Engineer: An arginine on a helix of the target sits among a tyrosine, a leucine and a glutamate from our antibody Fv. The target is a DUF503 domain-containing protein from Gammaproteobacteria.

Target sequence: MSDHTFCMTLLIIELLIPHAQSLKDKRSGLRGLKDRIRSRFNASVAEVGYQDKWQRSVLAVSLVSSDKRQLESNVARIRRLCAEATDLEIVSIAQEWL

Starting Fv: VH: QVQLVQSGAEVKKPGASVKVSCKGSGYTFTSHYMHWVRQAPGQRLEWIGEISPPLGYTRYNQKFKGRVTLTVDISASTAYMELSSLRSEDTAVYYCARLDSEIDSLDIWGQGTLVTVSS VL: DVVMTQSPLSLPVTPGEPASISCRSSQSLLDGGGNNLLNWYLQKPGQSPQLLIYGASNRASGVPDRFSGSGSGTDFTLKISRVEAEDVGVYYCMQALQVPDTFGQGTKVEIK

In silico complex, binder last:
Amino acid sequence: MSDHTFCMTLLIIELLIPHAQSLKDKRSGLRGLKDRIRSRFNASVAEVGYQDKWQRSVLAVSLVSSDKRQLESNVARIRRLCAEATDLEIVSIAQEWL
Amino acid sequence: QVQLVQSGAEVKKPGASVKVSCKGSGYTFTSHYMHWVRQAPGQRLEWIGEISPPLGYTRYNQKFKGRVTLTVDISASTAYMELSSLRSEDTAVYYCARLDSEIDSLDIWGQGTLVTVSS
Amino acid sequence: DVVMTQSPLSLPVTPGEPASISCRSSQSLLDGGGNNLLNWYLQKPGQSPQLLIYGASNRASGVPDRFSGSGSGTDFTLKISRVEAEDVGVYYCMQALQVPDTFGQGTKVEIK
């Protein structure tokens, strides 16, 4: 029997980098968003799709906590942060509980 | 100059619905969540919900579940809040407010819309 | 829901004197990055709320430096070093960590 409670959630963020003209441009365009998500939410972030494409990306973001409402609030804050990204276009944000 | 301009005051009977508009100008409307907050006479501010203009994603205060609907018209840079099945306790000033996600704060507020529900 | 409690609820002040408003939350407002998601708003008579302080201690753009915020976790304070006539109104603290966002009762500051 477990003596602890935890929740995990995964966000899958599909986005475009419409002005990228190289993989270097793409990496630069994504860096700010990835770094803010990692540091602000203590989250793991990885690019998981379109690694060879200049103008598309899929980011996976994982979060863990003992408090489901805290995770729901963190997801809401990530969605708000993504909406303000000026050099990126967010295509979709899907969430799964694990 | 960033502004949020709301529709005018409304008088409604119990059981009716009201739809308040909030037009944003001076900024990129699709880059910021819009929040809705109300204030009944002599009461504290109360959060109603939020909407993402480009994706239409919404979250609501559970207190209003089933009675509030938030929408946007991107081409008009306008957000809407519709509250149905009005009761006398819904009499309040309704505000829209823009989120700045870098500071997690409502940095620009509309002028407010008085909604009066009376029989 | 996170309960926000302000003290005092009414604060008559003499111009030029300091004022202090307390805000306590029912649970910690620290996020995973160590930021306190606590905001202060001022609602002047007949006006909509305006942001004064975000992140517990950061002044919003255009806010005079006589306003300062402090505190962490569950206990927060807004101070006005020298109250001016234009500072009258109702001050609200607000937590932005958990949905629904919630506000304190308000502290009405008025000139004696």

Analyst: That is target R80, numbering sequentially along each chain rather than by an antibody scheme. Every structure and outcome here is computed, with no measured affinity behind it.

Engineer: Is binding to the target enhanced by the heavy Y33F variant?

Analyst: Yes, predicted binding is enhanced, and this becomes the parent sequence, the best so far, on which we build. Either ring at this CDR-H1 position rests against target R79, R80 and A83, so the hydroxyl appears dispensable. Heavy H32 loses its hydrogen bond to target E84, however, and the contacts do not explain the gain.

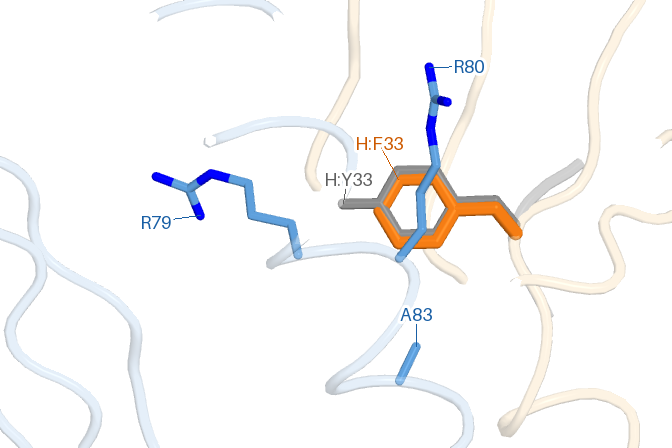
Heavy Y33F, with the old side chain in gray, the new one in orange, and target R79, R80 and A83 in blue. These views use one predicted model apiece and draw its polar contacts as dashes; only those that persist from model to model count as bonds in the text.

Engineer: Does heavy P54R reduce binding?

Analyst: No, it increases predicted binding, and the mutation is kept. The CDR-H2 proline has no stable partner, whereas arginine lies against target A83 and hydrogen-bonds to the backbone of target C82, A83, A85 and L88. A helix ends here, and its exposed carbonyls probably suit arginine's donor groups. Heavy L55 also settles onto target R79, A83 and I90.

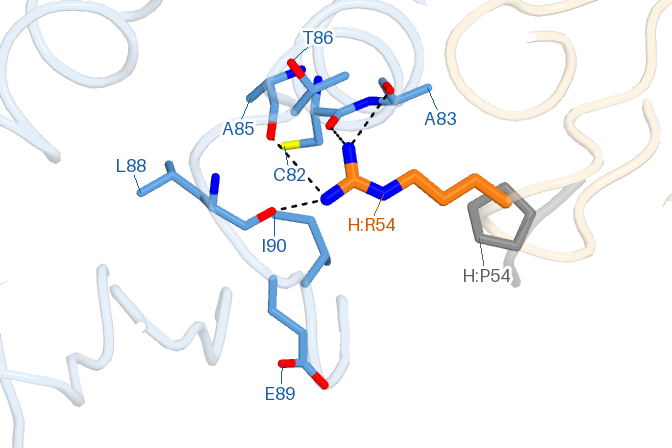
Heavy P54R beside target C82, A83, A85 and L88.

Engineer: Should heavy E50D be considered a downgrade from the parent sequence?

Analyst: Yes, a large predicted downgrade. The CDR-H2 glutamate forms a salt bridge with target R80. Aspartate keeps the charge but is one carbon shorter, so it may not reach. The variant cannot be placed reliably on the target, which leaves that explanation uncertain.

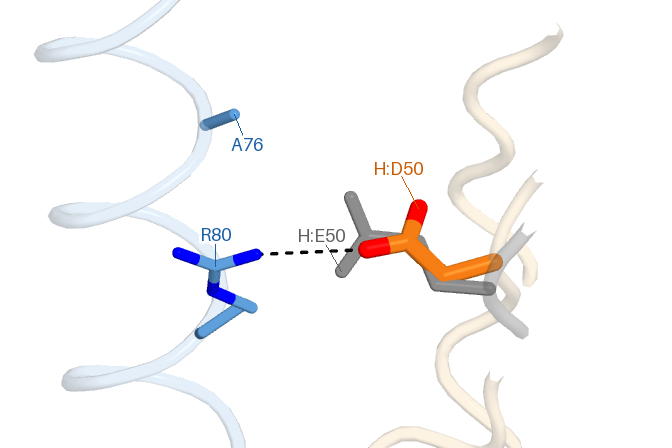
Heavy E50D with target A76 and R80.

Engineer: Is binding enhanced by heavy R54M?

Analyst: No, modelled binding is diminished. Methionine contacts target A83 and I90 but cannot donate arginine's hydrogen bonds, and heavy S31 loses a backbone hydrogen bond with target E84. Nonpolar contact seems a poor substitute at this helix end.

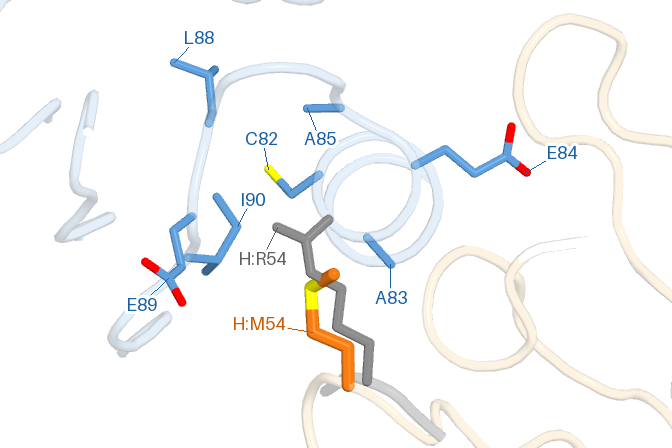
Heavy R54M near target C82, A83, L88 and I90.

Engineer: Does heavy Y57W reduce binding?

Analyst: Yes, it is predicted to. The CDR-H2 tyrosine leans on target R79, and tryptophan extends that contact to target I93. In CDR-H1, heavy F33 gains a backbone hydrogen bond to target E84 but leaves target R79, while heavy S31 and H32 lose contacts with target E84. The larger ring may unsettle the neighboring loop.

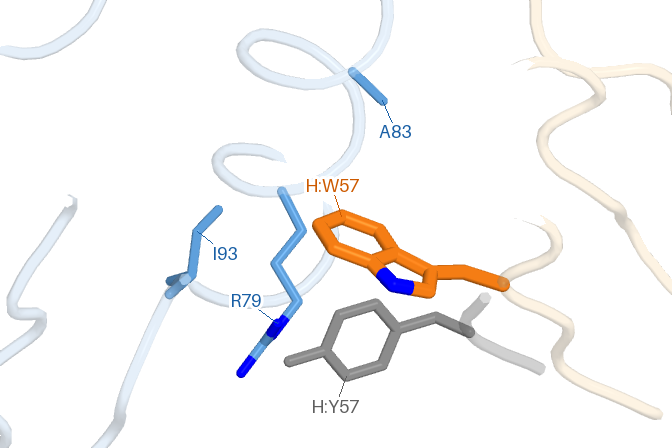
Heavy Y57W with target R79, A83 and I93.

Engineer: Would light D31S count as a downgrade?

Analyst: No, essentially a lateral move in the predictions, so the parent sequence stands. The CDR-L1 aspartate forms a salt bridge with target R77, whereas serine only grazes target R40. Heavy S31 loses its backbone bond with target E84, but a new salt bridge between light D101 and target R80 may compensate.

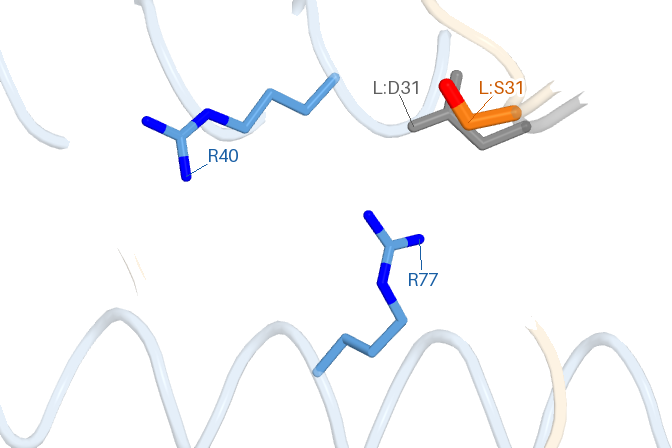
Light D31S with target R40 and R77.

Engineer: Does heavy F33E enhance binding?

Analyst: No, computed binding is greatly diminished. Glutamate stays against target R80 and forms a salt bridge with it, but gives up the ring's contacts with target R79 and A83. Heavy S31 and H32 lose contacts with target E84, and heavy E102 comes close to that like charge. Broad aromatic packing apparently matters more here than another charge pair.

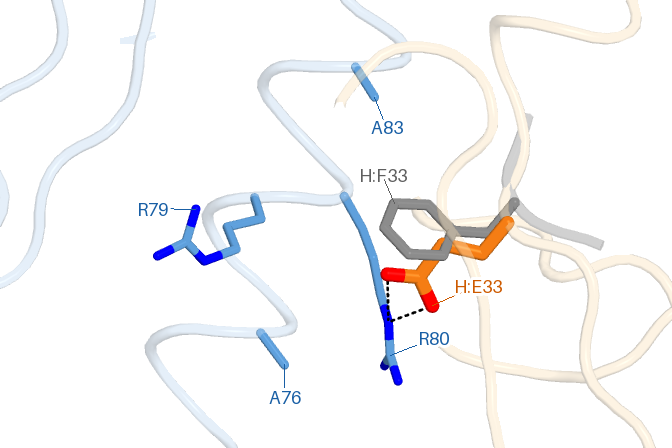
Heavy F33E beside target R79, R80 and A83.

Engineer: Does heavy S101L reduce binding?

Analyst: Yes, predicted binding falls sharply. This CDR-H3 serine nestles among target R80, L81 and E84, hydrogen-bonding to target E84 through its hydroxyl and to target R40 and E84 through its backbone. The leucine variant yields no dependable arrangement of the complex. Its bulk, the missing hydroxyl or both could be responsible.

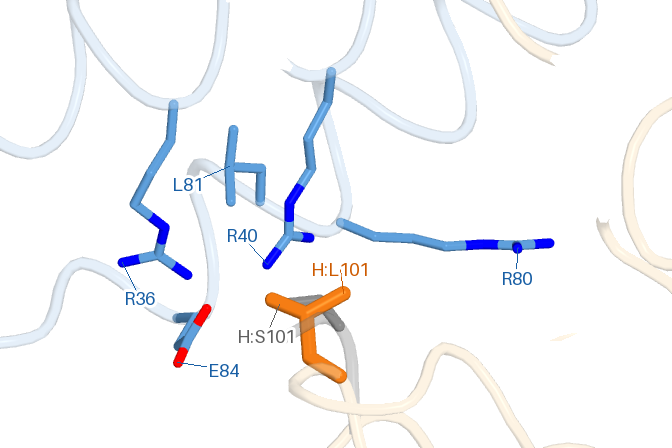
Heavy S101L among target R40, R80, L81 and E84.

Engineer: Is heavy L55V a downgrade from the parent sequence?

Analyst: Yes, a downgrade as modelled. Leucine in CDR-H2 spans target R79, A83 and I90, while valine only brushes the isoleucine. Heavy R54 also loses its bonds to the backbone of target C82 and A85, suggesting that leucine's reach helps hold its neighbor in place.

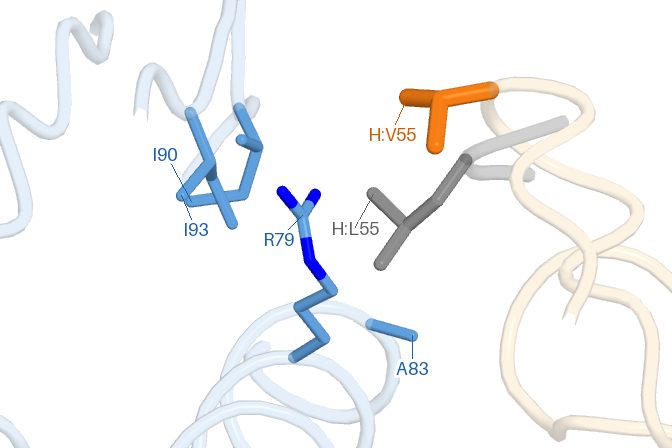
Heavy L55V with target R79, A83, I90 and I93.

Engineer: Is binding enhanced by heavy S31D?

Analyst: No, it is predicted to be diminished. The CDR-H1 serine shares a backbone-to-backbone hydrogen bond with target E84, whereas aspartate merely skims target A83, E84 and T86. Heavy R54 also loses contacts with target C82, A83 and L88. A negative charge is probably unwelcome beside a glutamate and the helix's carbonyls.

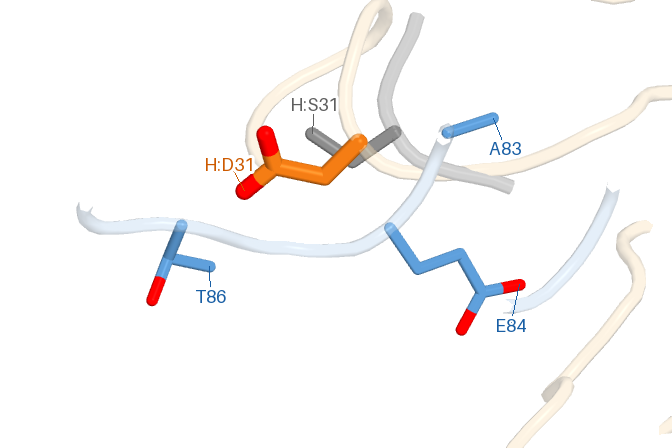
Heavy S31D near target A83, E84 and T86.

Engineer: Does light G32D reduce binding?

Analyst: No, it increases computed binding and joins the parent sequence. The CDR-L1 glycine makes only glancing contact with target R40, F41 and N42. Aspartate rests against target F41 and N42 and hydrogen-bonds to the latter's backbone, plausibly anchoring the light chain on this loop.

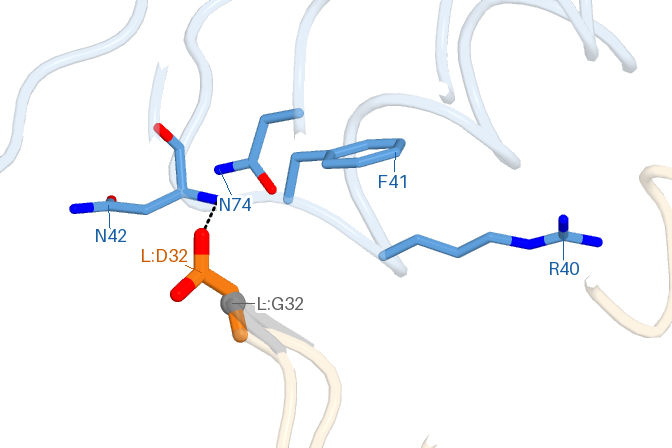
Light G32D beside target R40, F41 and N42.

Engineer: Should we regard light L37F as a downgrade?

Analyst: Yes, a severe one in the predictions. Both side chains contact target R77 from CDR-L1. With phenylalanine, heavy D104 and light A96 gain contacts with that arginine, but light D31 loses its salt bridge to it. Light D32 also leaves target F41, and heavy L55 leaves target I93. The ring may crowd the site, though the contacts hardly explain so large a drop.

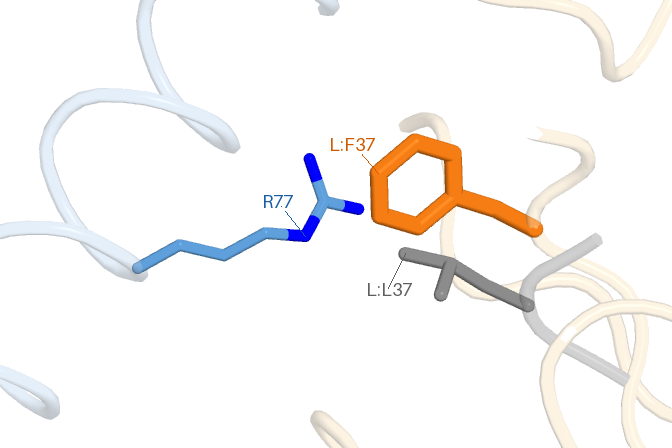
Light L37F with target R77.

Engineer: Is binding enhanced by the light L97D variant?

Analyst: No, expected binding is diminished. The CDR-L3 leucine lies against target Q70. Aspartate hydrogen-bonds to it and, through its backbone, to target S73, while heavy H32 and light Q98 gain bonds to target E84 and D67, respectively. But light D32 loses its contact with target F41 and its bond to target N42, and heavy R59 approaches the like-charged target R80. Those costs may outweigh the new bonds.

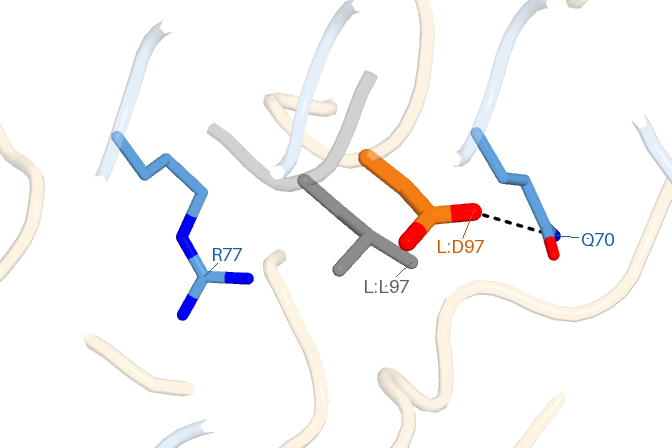
Light L97D with target Q70 and R77.

Engineer: Does heavy R54D reduce binding?

Analyst: Yes, it reduces modelled binding. Aspartate finds no lasting partner, heavy L55 slips off target R79 and A83, and heavy S101 leaves target L81. As with proline and methionine, the side chain offers no donors to the target's backbone carbonyls, which likely explains the preference for arginine.

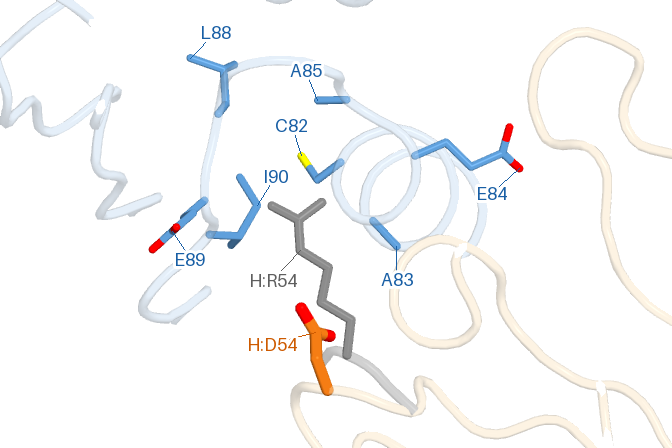
Heavy R54D near target C82, A83, A85 and L88.

Engineer: Would heavy S52L be a downgrade?

Analyst: Yes, a predicted downgrade. The CDR-H2 serine scarcely reaches target A83, while leucine packs against it, and heavy E102 gains a backbone bond to target R40. However, heavy R54 loses its bonds to target C82 and A83, heavy S31 loses its bond with target E84, and heavy R59 nears the like-charged target R79. The added bulk may pry the loops from the helix end.

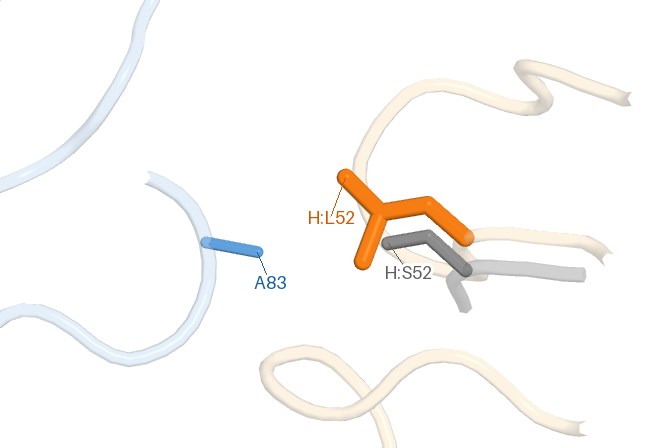
Heavy S52L beside target A83.

Engineer: Is binding enhanced by heavy D100F?

Analyst: No, predicted binding is essentially unaltered, and the mutation is not kept. The CDR-H3 aspartate sits near the like charge of target E84, which phenylalanine only grazes. Perhaps the repulsion costs little, and the ring finds little to hold.

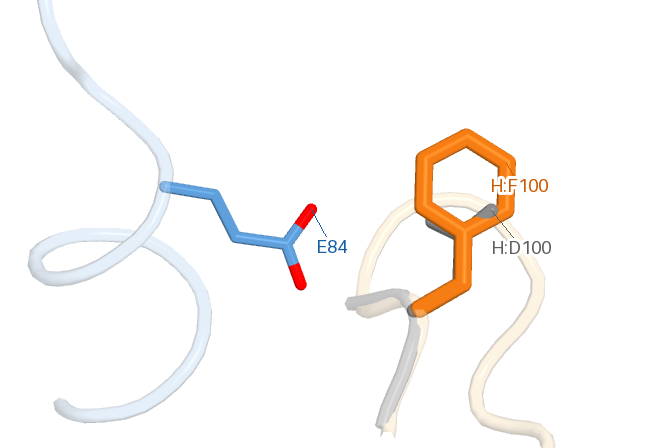
Heavy D100F with target E84.

Engineer: Does light Q98W reduce binding?

Analyst: No, computed binding holds, and the parent sequence is unchanged. The CDR-L3 glutamine contacts target R69, and tryptophan also covers target D67 and Q70. Heavy H32 gains a bond to target E84, while light D32 trades its target F41 contact and N42 bond for contact with target Q70. Light D1 loses its salt bridge with target R69, and heavy R59 nears target R80. Gains and losses appear to cancel.

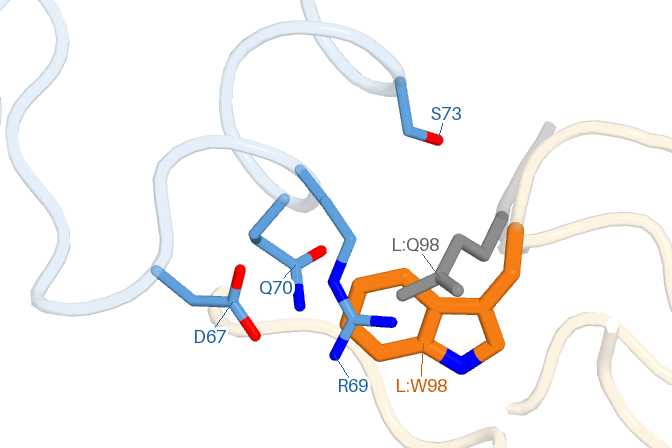
Light Q98W among target D67, R69, Q70 and S73.

Engineer: Which design is best overall?

Analyst: The one carrying heavy Y33F/P54R and light G32D, which is predicted to bind far better than the start.

Its sequence: VH: QVQLVQSGAEVKKPGASVKVSCKGSGYTFTSHFMHWVRQAPGQRLEWIGEISPRLGYTRYNQKFKGRVTLTVDISASTAYMELSSLRSEDTAVYYCARLDSEIDSLDIWGQGTLVTVSS VL: DVVMTQSPLSLPVTPGEPASISCRSSQSLLDDGGNNLLNWYLQKPGQSPQLLIYGASNRASGVPDRFSGSGSGTDFTLKISRVEAEDVGVYYCMQALQVPDTFGQGTKVEIK

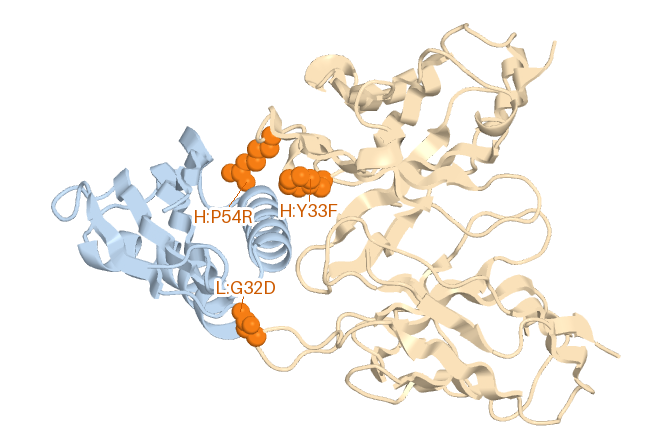
The whole final complex, with the target in pale blue, the binder in pale orange, and heavy Y33F/P54R and light G32D as orange spheres.

Engineer: What does this target want from a binder?

Analyst: The predictions favor meeting its arginines with both acids and nonpolar surfaces. Around target R79 and R80, that means glutamate at heavy 50, phenylalanine at heavy 33, leucine at heavy 55 and tyrosine at heavy 57. Target R77 prefers leucine to phenylalanine at light 37. Heavy D104 pairs with target R77, and heavy E102 with target R36 and R40, though no trial tests either acid.

They also favor hydrogen bonds to exposed target backbone, from arginine at heavy 54 and aspartate at light 32, and small serines at heavy 31, 52 and 101 around target A83 and E84. Heavy 100, light 31 and light 98 tolerate the replacements tried.

They disfavor shortening heavy 50 or 55, adding bulk at heavy 52, 57 or 101 or at light 37, and placing acids at heavy 31, 33 or 54 or at light 97. Even on this arginine-rich surface, a new charge or contact seems to help only when the surrounding contacts survive.